User: What surface of the target does this nanobody cover? The target is a BrnT family toxin from Coriobacteriia, possibly just one domain of it.

Target sequence: MRILWDKDKARVNEEKRGVTFEEAAEVLAGSCIAFASNANGEKRFRAVARIRGEYLTVIYADRHGTRRIISARHSSPKERQMYERYNDQRA

Starting nanobody: EVQLVESGGGLVQPGGSLTLSCAASGFTFSDVPMAWYRQAPGKKRELVAYILSPSQINYMKSVKGRFTISRDNAKNSVYLQMNSLRAEDTAVYYCAAIDFDRAKFYWGQGTLVTVSS

Computed backbone of the complex, before any changes:
Amino acid sequence: MRILWDKDKARVNEEKRGVTFEEAAEVLAGSCIAFASNANGEKRFRAVARIRGEYLTVIYADRHGTRRIISARHSSPKERQMYERYNDQRA
Amino acid sequence: EVQLVESGGGLVQPGGSLTLSCAASGFTFSDVPMAWYRQAPGKKRELVAYILSPSQINYMKSVKGRFTISRDNAKNSVYLQMNSLRAEDTAVYYCAAIDFDRAKFYWGQGTLVTVSS
Repeated sequence: MRILWDKDKARVNEEKRGVTFEEAAEVLAGSCIAFASNANGEKRFRAVARIRGEYLTVIYADRHGTRRIISARHSSPKERQMYERYNDQRA
Repeated sequence: EVQLVESGGGLVQPGGSLTLSCAASGFTFSDVPMAWYRQAPGKKRELVAYILSPSQINYMKSVKGRFTISRDNAKNSVYLQMNSLRAEDTAVYYCAAIDFDRAKFYWGQGTLVTVSS
């Protein structure tokens, strides 16, 4: 799997949201839960994972085996809950 | 109403193979994440494999390389090909559909897989 992103968007995202696209790439390279998020006729996806104690959500597009990171942020409470349920092996 | 119906479980020797199937109905199947979970006696239910699309698949570590999850959106079905089965794979296997917007999981009734000599 190849992961790409726009350098200027990465800089703005880090300034605005405090999450680097390097961290977002870690989410996509690891074990995450993803679901479709259609926008403007383009297939987009939302991936949720926990990285070093922080829950991160990455918005990305998937084209021909290449993933382009669009944005990344700290996960919402709902996203954290669903990630925990997905991984909850004690439930 | 959402329904998930698993099939394909049974008794198999160590090293053997089985294919599990899950037929889904009552919802728009495309783009809904699907998963297989399993629960062994006296243990908690655990994720086995997850699929959103051919390019977004997760496996638990102990099954990676032995199990393959796939889906057929035209047939509203998800599959689990299980190879090189071990005694530790003995469990009831459950199909799940994940409704992220409602923060809800839908479950089938399960199919028993027993791996024994």

Expert: It covers a strand and a nearby helix. The target's strand presents I33, A34, F35 and A36, with K43 and F45 close by, while the helix presents K78, E79, M82, R85 and Y86. The binder's CDR1 and CDR2 lie mainly along the strand, CDR3 spans strand and helix, and framework residues reach the helix's end. Numbering runs sequentially along each chain, without an antibody scheme. All structures and effects on binding described here are computed, not measured.

User: With the starting design as the reference, what does S55Q+F100V do?

Expert: The pair is predicted to weaken binding. In CDR3, F100 rests against the target's I33, F35, E79 and M82, whereas valine reaches only F35. In CDR2, Q55 keeps a backbone hydrogen bond to target R67 but loses serine's bond to D62. Binder P33 and I98 also lose their packing. Reduced hydrophobic contact is a plausible cause, though the mutations are not tested separately.

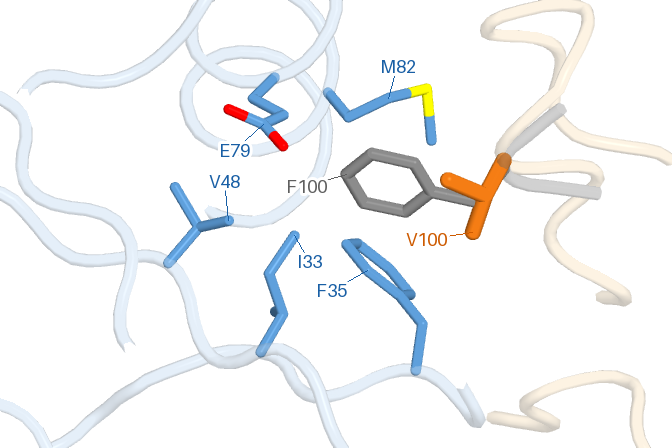
F100V near target I33, F35, E79 and M82, with the old side chain gray, the new one orange and target residues blue. Throughout, dashed lines are the polar contacts of just the one model drawn; the text goes by what most predictions agree on, which may be fewer bonds.

User: What about N58D in CDR2?

Expert: The modelled interface deteriorates. N58 touches target S31 and hydrogen-bonds to Y86 and the backbone of C32; aspartate makes only a hydrogen bond to S31. The shapes are similar, so the added charge or the missing amide donor probably matters.

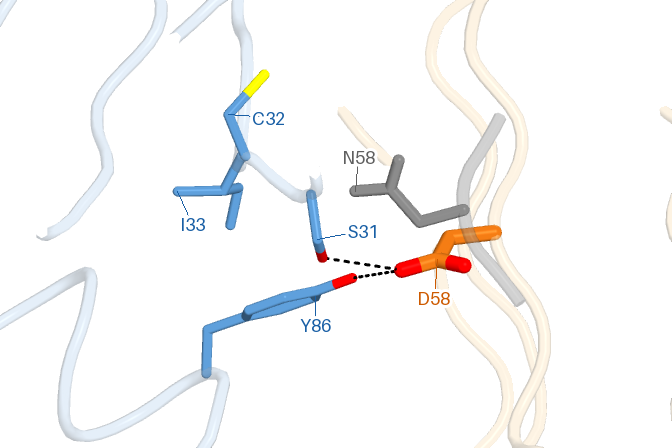
N58D beside target S31, C32 and Y86.

User: How does L52A+P54A fare in the same loop?

Expert: It is a poorer predicted binder. L52 lies on the target's A34, F35 and F45, while alanine only grazes A34. The salt bridge from binder D31 to target K43 also disappears. Position 54 has no lasting contact either way, which points toward the lost leucine, although removing proline could also loosen the loop.

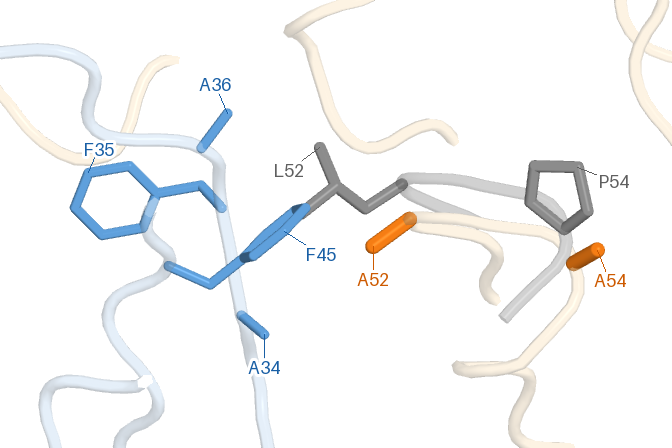
L52A+P54A with target A34, F35, A36 and F45.

User: What happens with F105E in CDR3?

Expert: This is a large predicted loss. F105 sits against M82, R85 and Y86 on the target's helix, and with glutamate the nanobody cannot be placed reliably. A carboxylate probably cannot replace the ring's broad nonpolar contact, even with an arginine nearby.

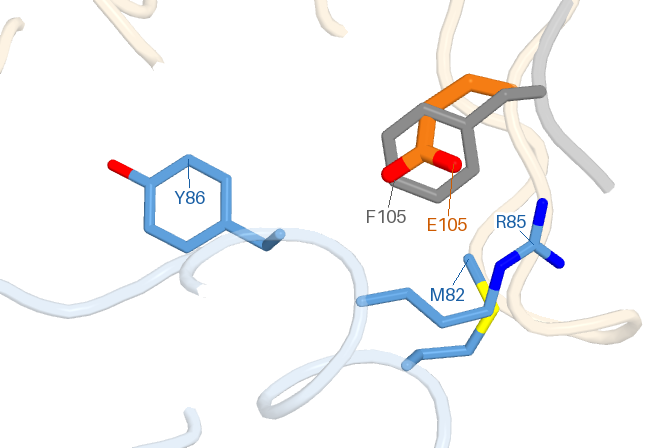
F105E laid onto the earlier design's pose, beside target M82, R85 and Y86.

User: And N58T?

Expert: The mutation is predicted to be damaging. Threonine merely brushes target C32 and Y86, where asparagine makes hydrogen bonds. Nearby, binder Q56 gains contact with target F45 but loses A34 and its bond to R67. Threonine's shorter, branched side chain seems unable to stand in for the amide.

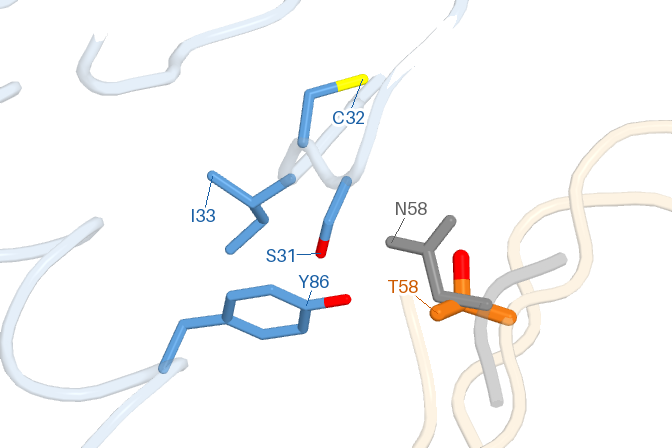
N58T near target S31, C32 and Y86.

User: What does F105H give?

Expert: It gives a much poorer predicted binder. No dependable binding arrangement emerges, so histidine's contacts are unknown. Its ring is smaller and more polar than phenylalanine's, suggesting that aromaticity alone does not satisfy the target's M82, R85 and Y86.

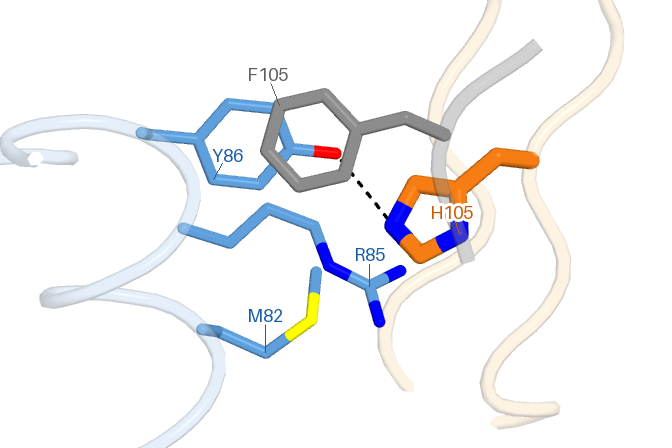
F105H with target M82, R85 and Y86.

User: How about A103G+F105Y, both in CDR3?

Expert: This step is a predicted loss. A103 contacts target M82 and bonds to R85 through its backbone, while glycine hardly meets either. Y105 still lies against target M82 and R85 but no longer Y86. Either glycine's flexibility or tyrosine's hydroxyl could be responsible.

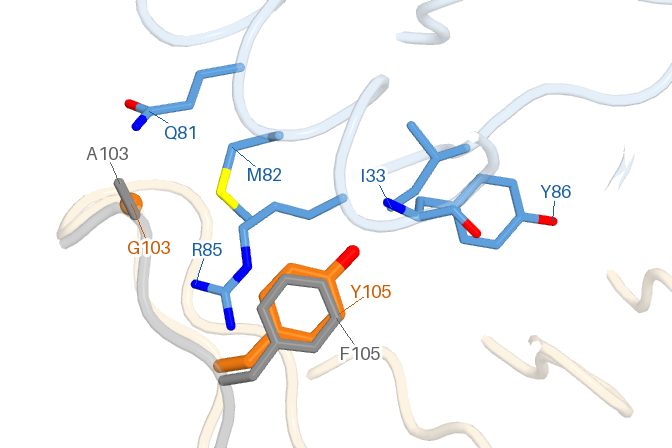
A103G+F105Y near target Q81, M82, R85 and Y86.

User: What comes of Y50N+I98V?

Expert: The modelled interface deteriorates sharply, leaving no trustworthy placement. In the reference, Y50 in CDR2 links the target's I33 and Y86 and hydrogen-bonds to the A34 backbone, while I98 in CDR3 also covers I33. Shrinking both probably strips packing from between strand and helix, but their shares of the loss cannot be separated.

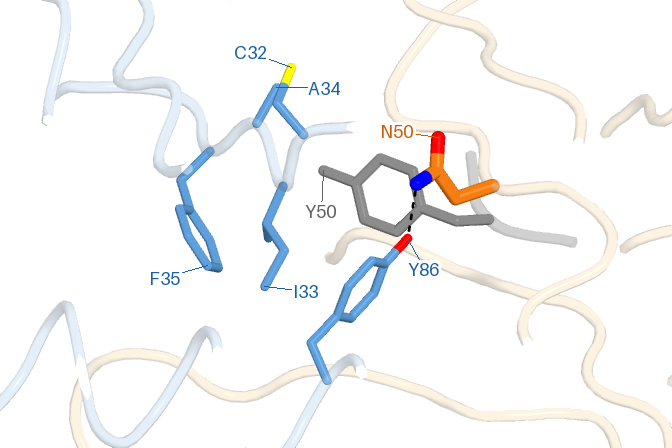
Y50N beside target I33, A34 and Y86.

User: What does L52P do?

Expert: It is predicted to weaken binding greatly, and the nanobody's position becomes uncertain. Proline probably cannot reproduce leucine's reach across target A34, F35 and F45, and its constrained backbone may also distort CDR2.

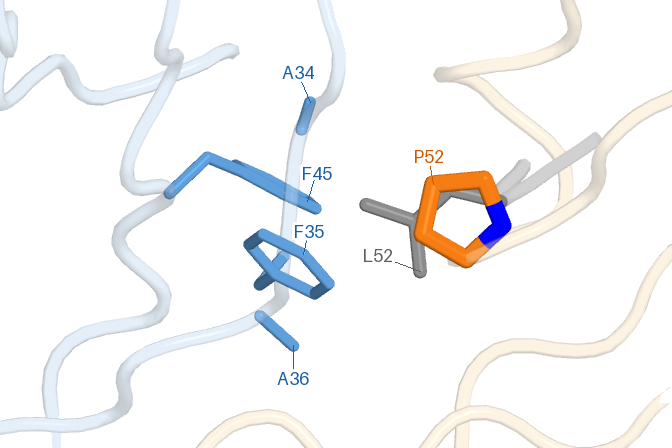
L52P with target A34, F35, A36 and F45.

User: And Q56Y in CDR2?

Expert: The result is a poorer predicted binder. Q56 touches target A34 and hydrogen-bonds to R67. Tyrosine lies against the target's A34, Y60 and R67 but makes no hydrogen bond. The position may suit a compact polar group more than a bulky ring.

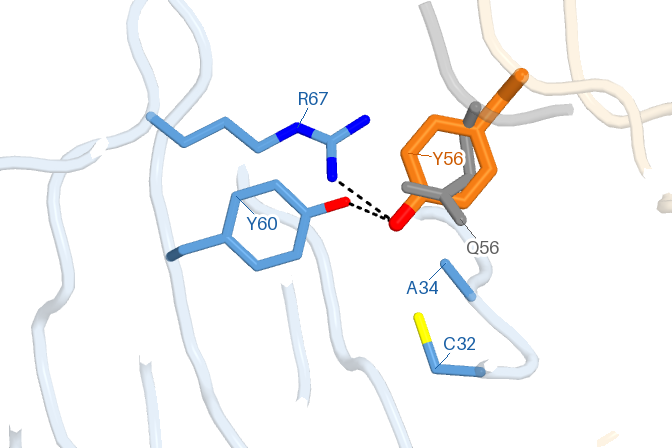
Q56Y among target A34, Y60 and R67.

User: How does F100Y+F105V turn out?

Expert: It is predicted to be severely damaging. The complex is too uncertain to show new contacts. The step adds a hydroxyl to the ring facing target I33, F35 and M82, and removes the ring facing M82, R85 and Y86. Earlier losses at binder position 105 make valine a suspect, without clearing the tyrosine.

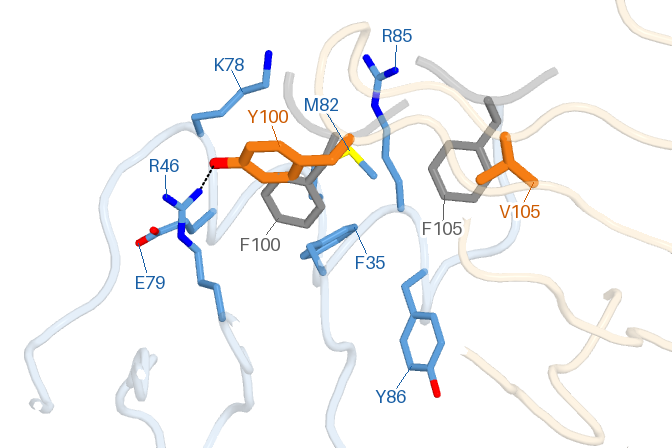
F100Y+F105V near target F35, E79, M82, R85 and Y86.

User: What about D31V in CDR1?

Expert: That brings a predicted loss. D31 rests on target A36 and forms a salt bridge with K43, whereas valine only skims A36. It appears to give up the charge pairing without adding useful packing of its own.

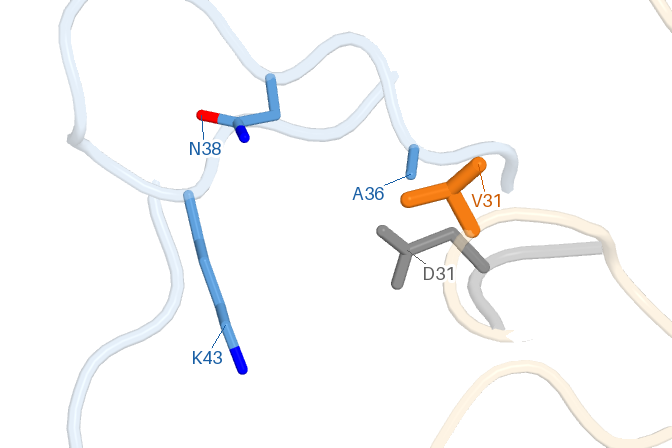
D31V beside target A36, N38 and K43.

User: What is the effect of L52F?

Expert: The modelled interface improves, and this design becomes the reference. Phenylalanine keeps leucine's contacts with target A34, F35 and F45 and extends to A36. Binder D31 gains a backbone-to-backbone hydrogen bond with A36, and binder F100 reaches target V48, although binder S55 loses its bonds to D62 and R67. The larger, flat ring probably fills this hydrophobic patch more completely.

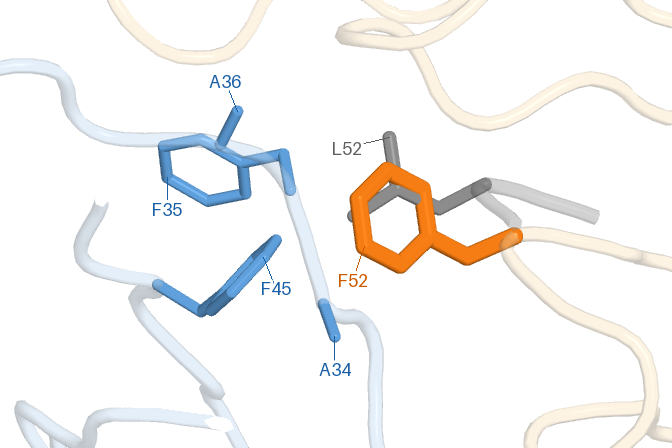
L52F with target A34, F35, A36 and F45.

User: With F52 in place, what does Q56N do?

Expert: It is predicted to strengthen binding and is carried forward. In the reference, Q56 hydrogen-bonds to target Y60 and leans on R67. Asparagine instead bonds to the backbone of target C32, while binder N58 loses its own bond there. The shorter amide may fit more easily, but this exchange of contacts does not clearly explain the gain.

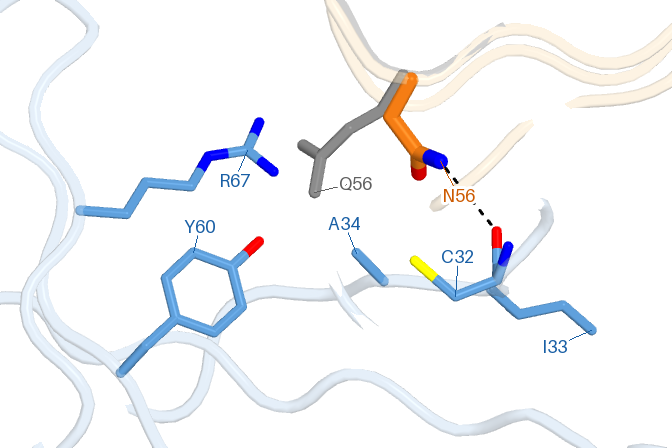
Q56N near target C32, A34, Y60 and R67.

User: And F52Y?

Expert: It makes a far poorer predicted binder. Tyrosine still covers target A34, F35 and F45, and even hydrogen-bonds to the A36 backbone. However, binder D31 loses its backbone bond and packing with A36, along with its salt bridge to K43. The hydroxyl seems to compete with CDR1 for the same stretch of strand, so a new hydrogen bond can cost more than it brings.

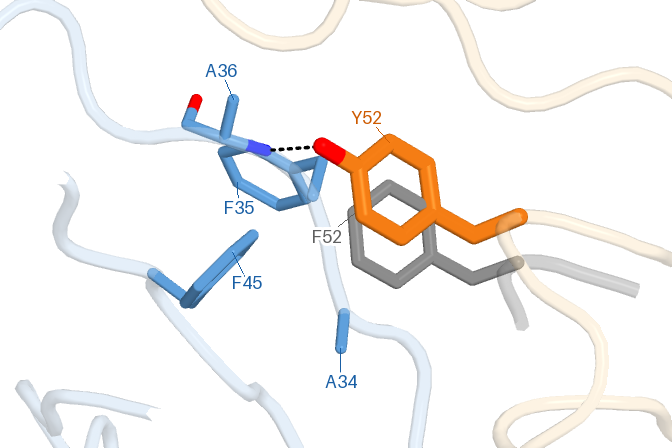
F52Y beside target A34, F35, A36 and F45.

User: What happens with D31Y+D99R?

Expert: The pair is predicted to be advantageous, and both mutations enter the reference. Y31 gives up the salt bridge but keeps the backbone bond with target A36, spreads over A36, S37, N38 and K43, and hydrogen-bonds to N38. Elsewhere, framework Y37 loses its bond to the target's Y86 backbone. Position 99 in CDR3 scarcely meets target M82 before or after. The contacts point to tyrosine's wider coverage, which valine lacks, but the charge reversal at 99 may contribute too.

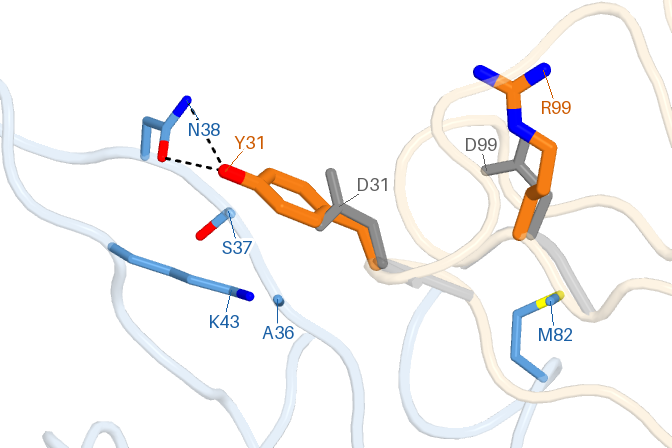
D31Y+D99R with target A36, S37, N38, K43 and M82.

User: How does F105R fare on that background?

Expert: The predicted loss is large, with no reliable placement of the binder. Arginine removes the ring that lies on target M82, R85 and Y86, and its positive charge may also repel R85.

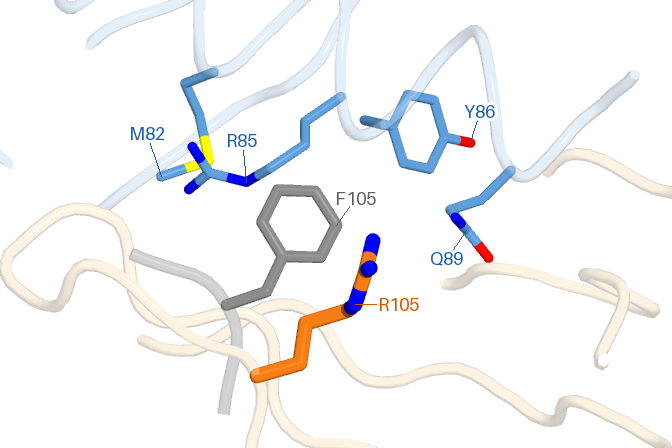
F105R near target M82, R85, Y86 and Q89.

User: What about F52I?

Expert: It is predicted to be highly damaging. F52 covers target A34, F35, A36 and F45, while isoleucine yields no convincing complex. Since leucine supports an interface in the starting design, shape seems to matter as well as hydrophobicity, and branching next to the backbone may fit badly.

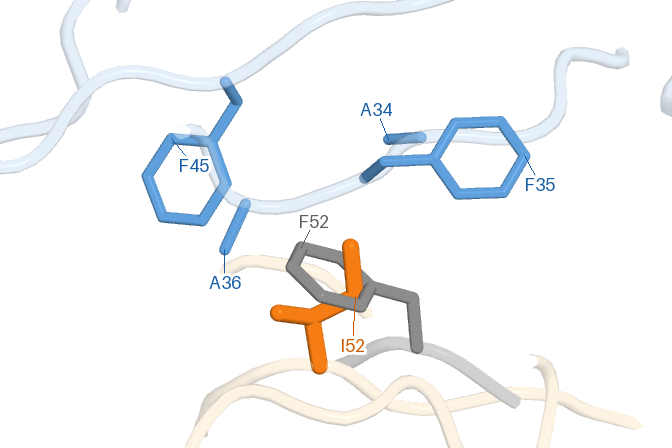
F52I with target A34, F35, A36 and F45.

User: Which design is best overall?

Expert: The one carrying D31Y+L52F+Q56N+D99R. It is a far better predicted binder than the start, and its interface is modelled with confidence.

Final sequence: EVQLVESGGGLVQPGGSLTLSCAASGFTFSYVPMAWYRQAPGKKRELVAYIFSPSNINYMKSVKGRFTISRDNAKNSVYLQMNSLRAEDTAVYYCAAIRFDRAKFYWGQGTLVTVSS

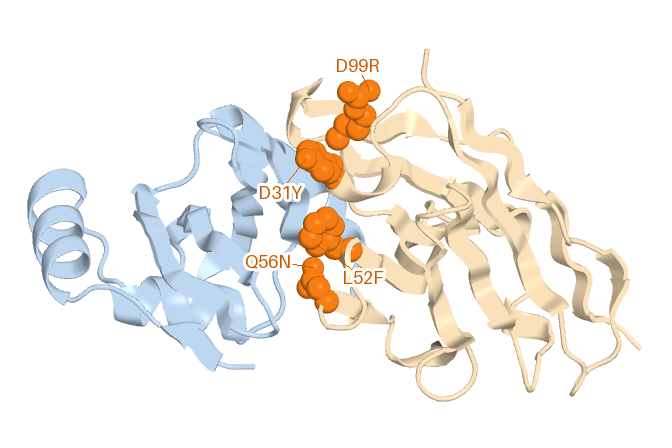
The whole final complex, with the target pale blue, the binder pale orange and side chains that differ from the start as orange spheres.

User: What does this target want from a binder?

Expert: The predictions favor aromatic coverage of both strand and helix. The clearest cases are binder F52, on target A34, F35, A36 and F45, and binder F105, on M82, R85 and Y86. Between them, the binder's Y50, I98 and F100 gather around target I33 and appear to need their bulk, though they are changed only in paired mutations.

Around that core, the predictions favor small neutral amides in CDR2, with N56 bonding to the target's C32 backbone and N58 to its Y86. They also favor binder Y31 along target A36 to N38, tested only together with R99.

They disfavor charged or smaller side chains at binder position 105, aspartate or threonine at 58, tyrosine at 56 and valine at 31. At 52, they argue against alanine, proline and isoleucine, and against a tyrosine hydroxyl that may displace CDR1 from the strand.